Mutating a helical minibinder against a WXG100 protein

The target was a WXG100 family type VII secretion target protein from Mesobacillus zeae.

Target sequence: MESTETRELSRAFAEATMDAYEKQRKLLSDIQNYANDWSGKARDEFDALVNEVEVLFHHHITDLNDISNELLAAAGEIDRVREEIERQKEQERLRSLTYGASRDFYSV

Starting binder: MVDFLREALEDFEENMEDQEEYEERIEELIKENSKRADRLASLYRNSVDISSEVYEALKELKRAAEDVERRRRRKRRRRRRR

A model of the two together, with the target as the first chain:
């Protein structure tokens, strides 16, 4: 996978992070309005589940963001490795030309 | 009504499907970038696990909300005369 494609994938996870954040905010607001007049034991059990959803949803958002960041770093590494390979190829080409010229001189 | 929980479940299921689409691209990256492969594989694996946990927690929340609504309907019927 090339660095351009890796950056595109990073952006997709960054978009997913923002989308998940907006959806979490909307969900928690909707829950509050929905259960506004609930009380008693059923309300307490419902609130415990809401807390579990909130914690897990936040963890999901964090994981998406961490993936986006890791992909961006990977793209940078791919670029650096490619630049180093191109430098090594150019040095080998230049050395080959110099070495070949010396040999041709002696042959003549 | 619990329609917003059904919508949240549908939205999150869509996100899980999108995440599966990325799997092949991430696997290619792991193959090409051995220095970061273990970290990215771990992050992705954890993300898939968390996605499943969120989905299941939303299902439990929806069932709990539906149960509360059923109890409230039964309570209203008991108060009425026939």
């Amino acid at each position: 996978m090339e660095s351009t494609e890796t950056r595109e994938l990073s952006r997709a996870f960054a978009e997913a992070t923002m989308d998940a954040y907006e959806k979490q905010r909307k969900l928690l607001s909707d829950i509050q309005n929905y259960a506004n007049d609930w009380s008693g034991k059923a309300r307490d059990e419902f609130d415990a589940l809401v807390n579990e959803v909130e914690v897990l949803f936040h963890h999901h958002i964090t994981d998406l963001n961490d993936i986006s960041n890791e992909l961006l770093a990977a793209a940078g590494e791919i670029d650096r490795v490619r630049e180093e390979i191109e430098r090594q190829k150019e040095q080998e080409r230049l050395r080959s030309l110099t070495y070949g010229a010396s040999r041709d001189f002696y042959s003549v | 009504m619990v329609d917003f929980l059904r919508e949240a479940l549908e939205d999150f299921e869509e996100n899980m499907e999108d995440q599966e689409e990325y799997e092949e691209r991430i696997e290619e990256l792991i193959k090409e970038n051995s220095k970061r492969a273990d970290r990215l594989a771990s992050l992705y694996r954890n993300s898939v696990d968390i996605s499943s946990e969120v989905y299941e927690a939303l299902k439990e929340l929806k069932r709990a909300a539906e149960d509360v609504e059923r109890r409230r309907r039964r309570k209203r019927r008991r108060r009425r005369r026939r």

Nothing here was measured: every structure and every effect on binding is a prediction.

The first candidate carried A65I, and its predicted binding strength fell steeply. In the starting design, A65 on the binder's second helix rested against target Y34. With isoleucine, no reliable bound arrangement emerged, which suggests too little room for a bulky, branched side chain. The starting design remained the baseline.

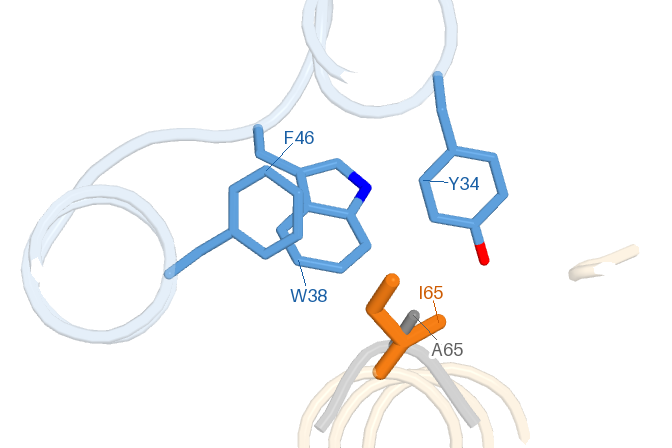
A65I is shown with target Y34, W38 and F46, with the old side chain gray, the new one orange and target residues blue. These views use one predicted model apiece and draw its polar contacts as dashes; the description keeps to bonds found in a majority of the models.

With F12N, the baseline was predicted to be by far the better binder. F12, on the binder's first helix, had lain against target F57 and H60, and the asparagine variant could not be placed on the target with confidence. A small polar amide is probably a poor substitute for a ring among aromatic neighbors, and F12 was kept.

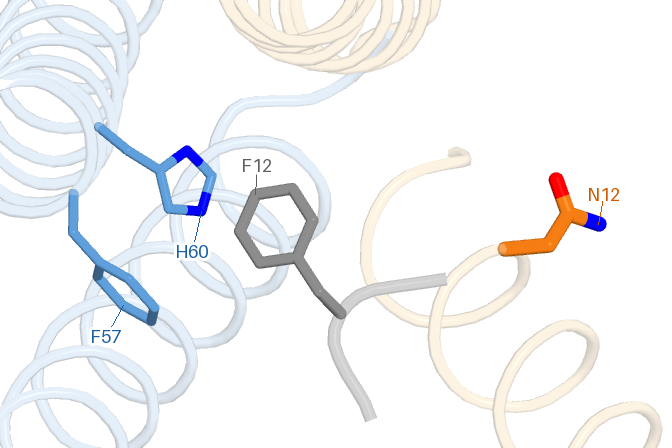
F12N is shown near target F57 and H60, with the variant overlaid on the earlier design's pose.

The I50R candidate was a weaker binder in the prediction. On the second helix, isoleucine had touched target H59 and H60. Arginine kept H59 and formed a salt bridge with target D63, but let go of H60, while binder R36 lost its bridge to target E77. The new charge pair apparently did not repay the lost contacts, so I50 stayed.

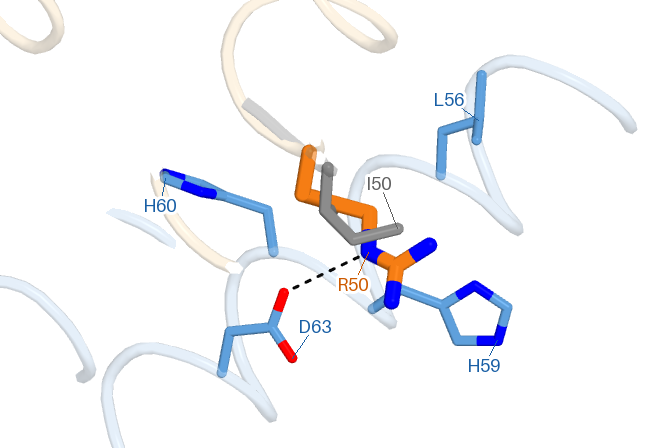
I50R is shown with target L56, H59, H60 and D63.

In the N46S candidate, the modelled interaction with the target was strengthened. Asparagine at this second-helix position had only grazed target D63, whereas serine hydrogen-bonded to it. The short side chain probably put its hydroxyl at a suitable distance from the carboxylate. This candidate became the baseline.

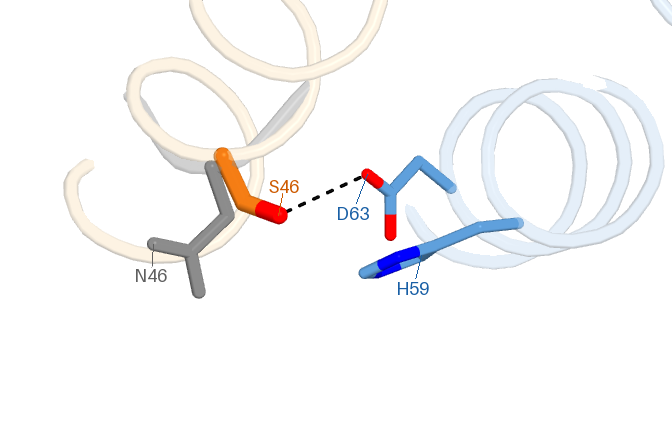
N46S is shown with target H59 and D63.

When E32A, R36H and V54I were combined, predicted binding strength grew. On the first helix, E32 had no steady target contact in the baseline, and alanine just brushed target M1. On the second, H36 replaced arginine's salt bridge to target E70 with a hydrogen bond and packing, while staying against A73 and A74. I54 kept valine's contacts with target L56 and F57, and its extra carbon brought H60 within reach.

Elsewhere, binder R39 gained a salt bridge to target D66, binder K35 came near the similarly charged target R80, and binder D11, L43 and L61 lost some packing. No single mutation could be credited, and all three entered the baseline.

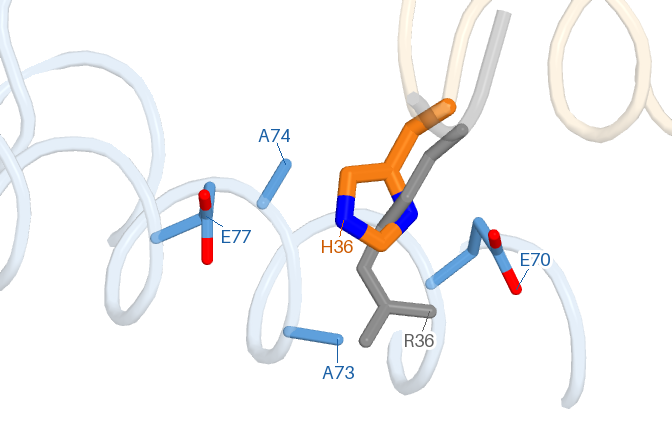
R36H is shown with target E70, A73, A74 and E77.

With D11E, the baseline was matched in predicted binding. Aspartate on the first helix had only skimmed target K23, and the longer glutamate did the same, forming no salt bridge despite the opposite charges. Binder E60 picked up a contact with target L49, but the mutation was not kept.

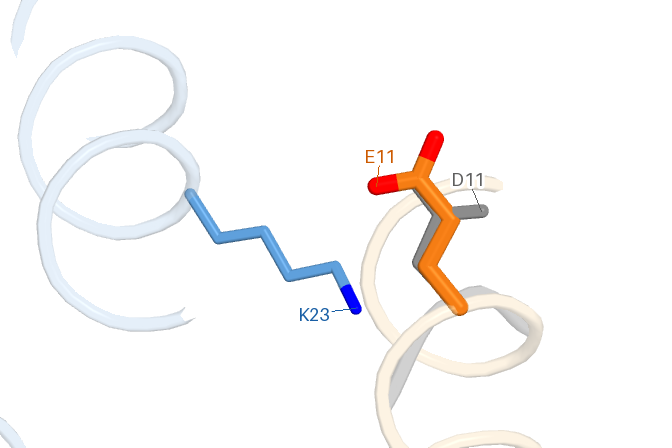
D11E is shown with target K23.

The A64V candidate was computed to be about as effective as the baseline. Alanine on the second helix had scarcely reached target F46 and L49, while valine sat against both, and binder E60 and A65 also gained packing. The hydrophobic patch evidently had room for valine, but these contacts do not explain the absence of a gain. A64 was retained.

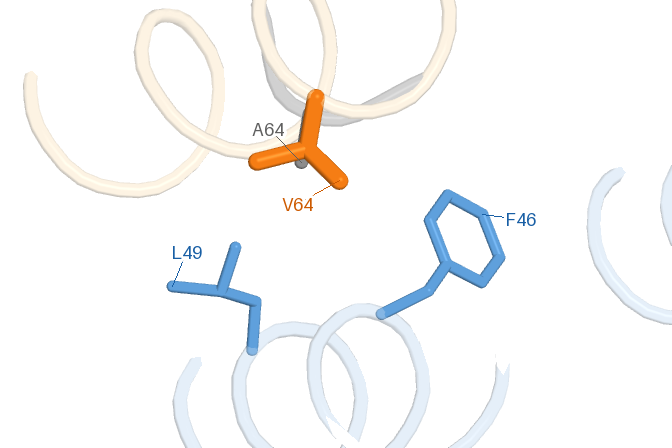
A64V is shown with target F46 and L49.

In the D11R candidate, the predicted interaction was weakened. Arginine lay against target K23, which aspartate had hardly touched, and binder I50 lost contact with target L56. Since glutamate had been tolerated here, a plausible cause was the positive charge placed beside a lysine. The baseline kept D11.

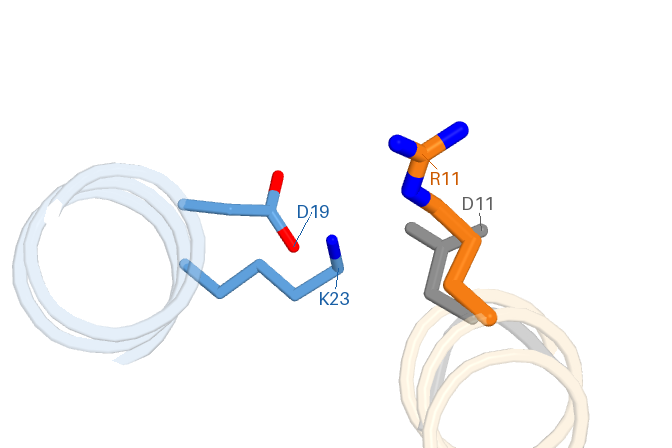
D11R is shown with target D19 and K23.

For L29F, predicted binding strength held steady. Leucine, late in the first helix, had contacted target M1, T6 and L71, and the larger phenylalanine added A74. Binder D11 and L40 gained packing, and binder K35 no longer sat close to target R80. Extra bulk seemed to be accommodated without being useful, and the mutation was set aside.

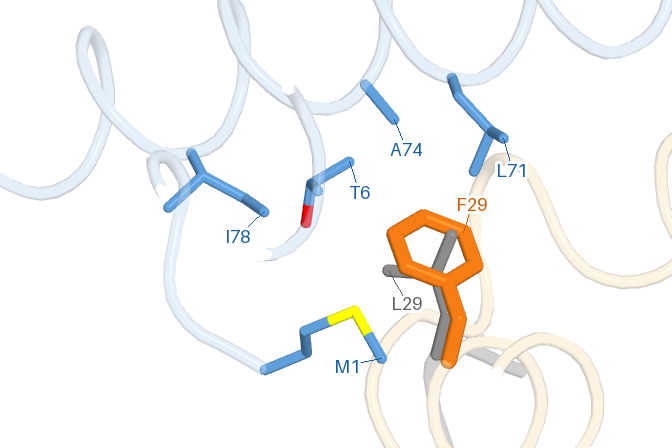
L29F is shown with target M1, T6, L71, A74 and I78.

With A32Q, the candidate and the baseline were expected to bind about equally well. Glutamine lay along target M1 and hydrogen-bonded to its backbone, where alanine had made only glancing contact. A bond to a chain end, which is often mobile and exposed to water, may be worth little. A32 remained.

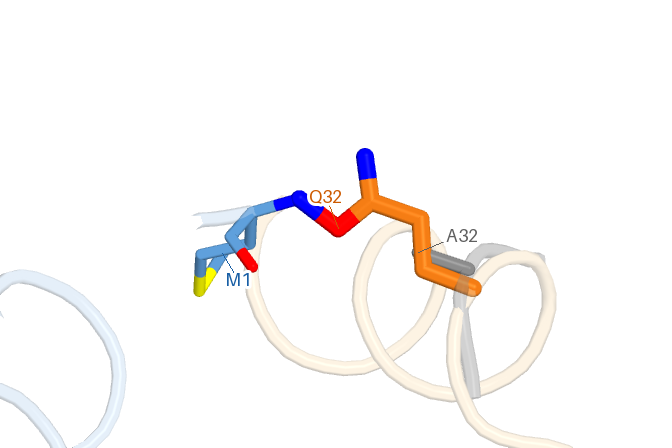
A32Q is shown with target M1.

The N15D candidate was as effective a binder as the baseline in the model. This first-helix mutation turned a hydrogen bond with target K23 into a salt bridge. Charged groups pay a price for shedding water, which may have cancelled the added attraction. It was not carried forward.

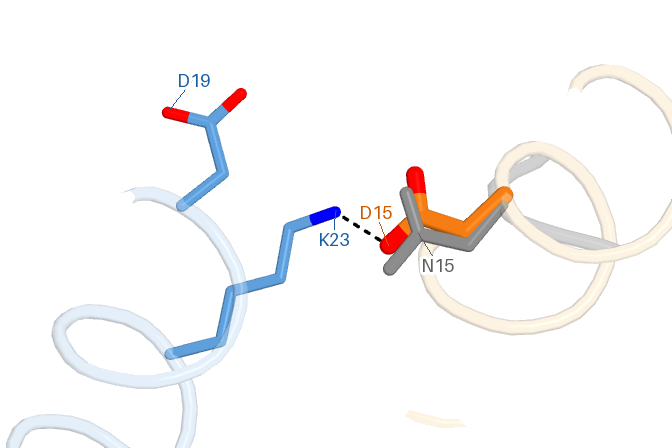
N15D is shown with target D19 and K23.

In the H36Y candidate, the computed interaction was weakened. Tyrosine kept histidine's packing on target E70, A73 and A74, reached E77 and hydrogen-bonded to the backbone of A73. However, the hydrogen bond to E70 disappeared, as did binder K35's contact with target E77. Arginine and histidine had both made a polar link to E70, so losing it may have been the cost. H36 stayed.

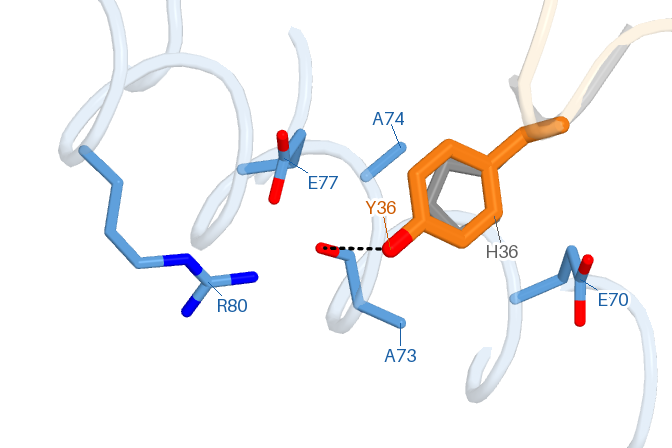
H36Y is shown with target E70, A73, A74, E77 and R80.

For N15V, L61Y and V68A together, predicted binding strength was about unchanged. V15 traded the hydrogen bond to target K23 for nonpolar contact. On the second helix, Y61 kept leucine's contacts with target F46 and L49 but left V50 for I31 and Y34, while the smaller A68 still touched target W38. Binder L58, E60 and A65 gained packing, binder F12 and E69 lost some, and binder R72 lost its salt bridge to target D37. Gains and losses may have offset each other, and none of the three was kept.

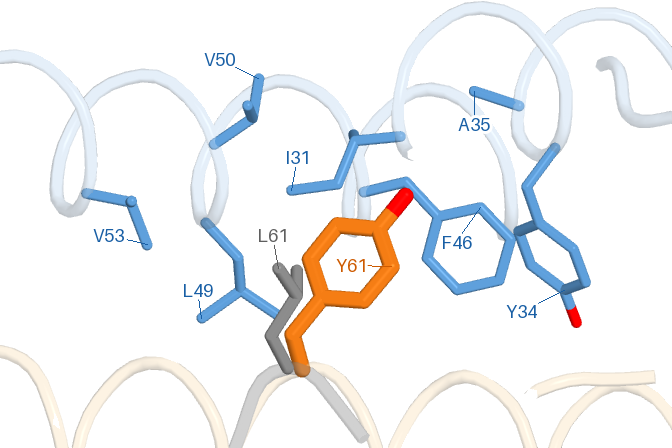
L61Y is shown with target I31, Y34, A35, F46, L49, V50 and V53.

With Q19L, Y22N and I50V, the baseline was again matched in predicted binding. On the first helix, L19 met target F13, whereas glutamine had only brushed H60 and L64. N22 retained tyrosine's contacts with target L9 and F13 but lost A12. V50, like isoleucine, touched target L56, H59 and H60. The new leucine may have compensated for the smaller side chains, though this was not tested separately. The baseline did not change.

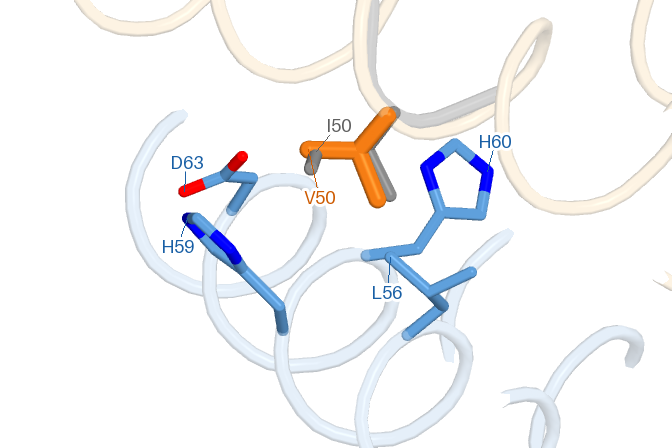
I50V is shown with target L56, H59, H60 and D63.

The candidate combining S47A, I50Y and V68H was predicted to be a stronger binder. All three lay on the second helix. A47 kept serine's backbone hydrogen bond with target D63 and added one with H60. Y50 covered target L56, H59 and H60 as isoleucine had, now with a ring suited to histidine neighbors, and H68 replaced valine against the ring of target W38.

Binder Y44, E60 and A65 gained contacts with target I67, L49 and Y34, respectively, while binder R72 lost its hold on target D37 and W38. Aromatic packing may have helped, but the effects could not be separated. All three joined the baseline.

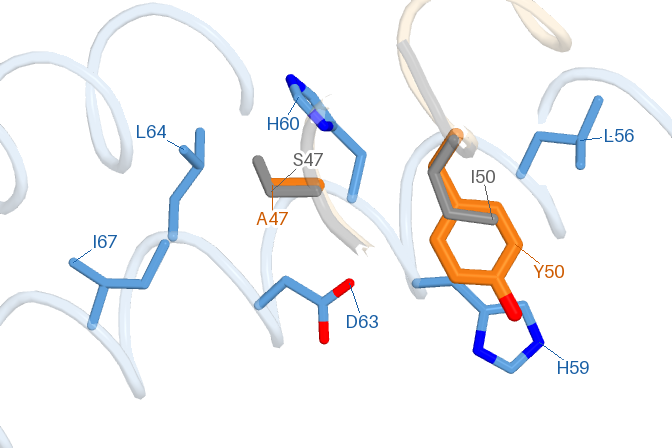
I50Y and S47A are shown with target L56, H59, H60, D63, L64 and I67.

In the E28K candidate, the predicted interaction was preserved. Glutamate and lysine alike made only marginal contact with target M1, so charge at this first-helix position seemed to matter little. E28 was left in place.

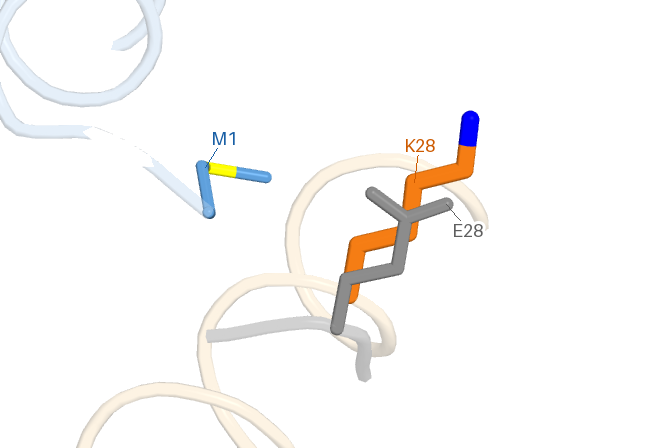
E28K is shown with target M1.

For S46K, predicted binding strength shrank. Lysine replaced serine's hydrogen bond to target D63 with a salt bridge and packing, and binder Y50 also reached D63. However, binder A47 lost its backbone hydrogen bond with D63, and binder Y44 came away from target I67. Serine had now outperformed both asparagine and lysine, suggesting that a short side chain let its neighbors settle more closely. S46 was kept.

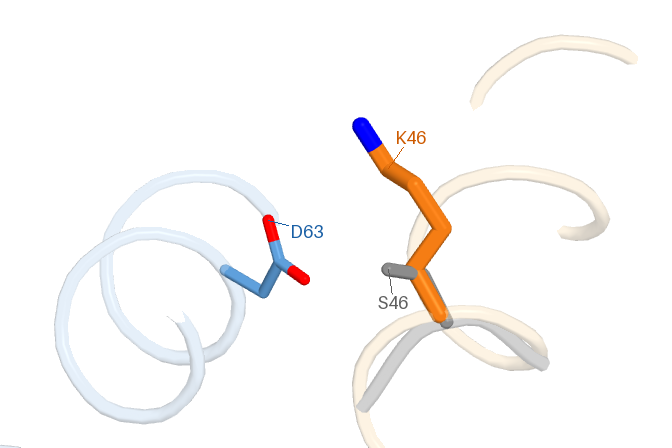
S46K is shown with target D63.

With L29V, the baseline was outperformed in predicted binding. Valine touched target M1, T6 and L71 just as leucine had, but its surroundings changed. Binder I26 gained packing against target L9 and L71, and binder N33 hydrogen-bonded to the backbone of target A74. The smaller side chain may have allowed a closer approach, a benefit that phenylalanine had not offered. The mutation was adopted.

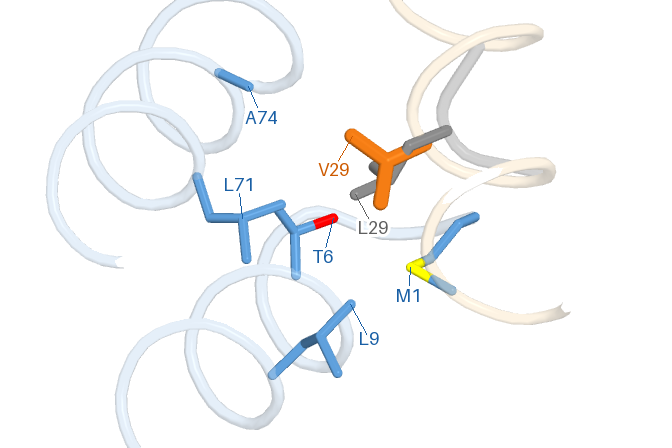
L29V is shown with target M1, T6, L9, L71 and A74.

This candidate was the best overall, carrying L29V, E32A, R36H, N46S, S47A, I50Y, V54I and V68H. It was predicted to bind far better than the starting design, with a confidently modelled interface.

Final binder: MVDFLREALEDFEENMEDQEEYEERIEEVIKANSKHADRLASLYRSAVDYSSEIYEALKELKRAAEDHERRRRRKRRRRRRR

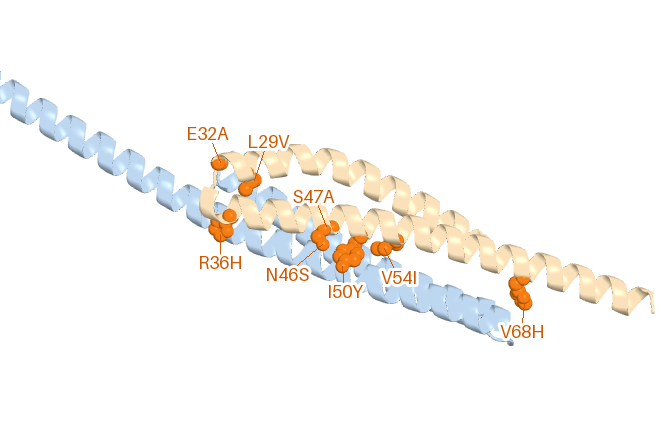
The final complex is shown with the target pale blue, the binder pale orange and the side chains that differ from the start as orange spheres.

The predictions favored a binder that covers this target's long hydrophobic surface with closely fitting side chains. At its center, binder F12, Y50 and I54 supplied aromatic or nonpolar cover for target L56, F57, H59 and H60. At one end, binder F4, L61, A65 and H68 met the region around target Y34, W38 and F46, with position 65 best left small. At the other, binder Y22, I26, V29 and L40 covered target L9, F13 and L71, with valine preferred at position 29.

Along the target's acidic stretch, the predictions favored a short hydrogen-bond donor at binder position 46 for D63 and a polar link from position 36 to E70, while binder R39 paired with D66 and E70. They disfavored isoleucine at binder position 65, asparagine at 12, tyrosine at 36, arginine at 11 beside target K23, and long positive side chains at 46 or 50, even when these formed a salt bridge. Changes at binder positions 15, 28 and 32 made little predicted difference when tried alone.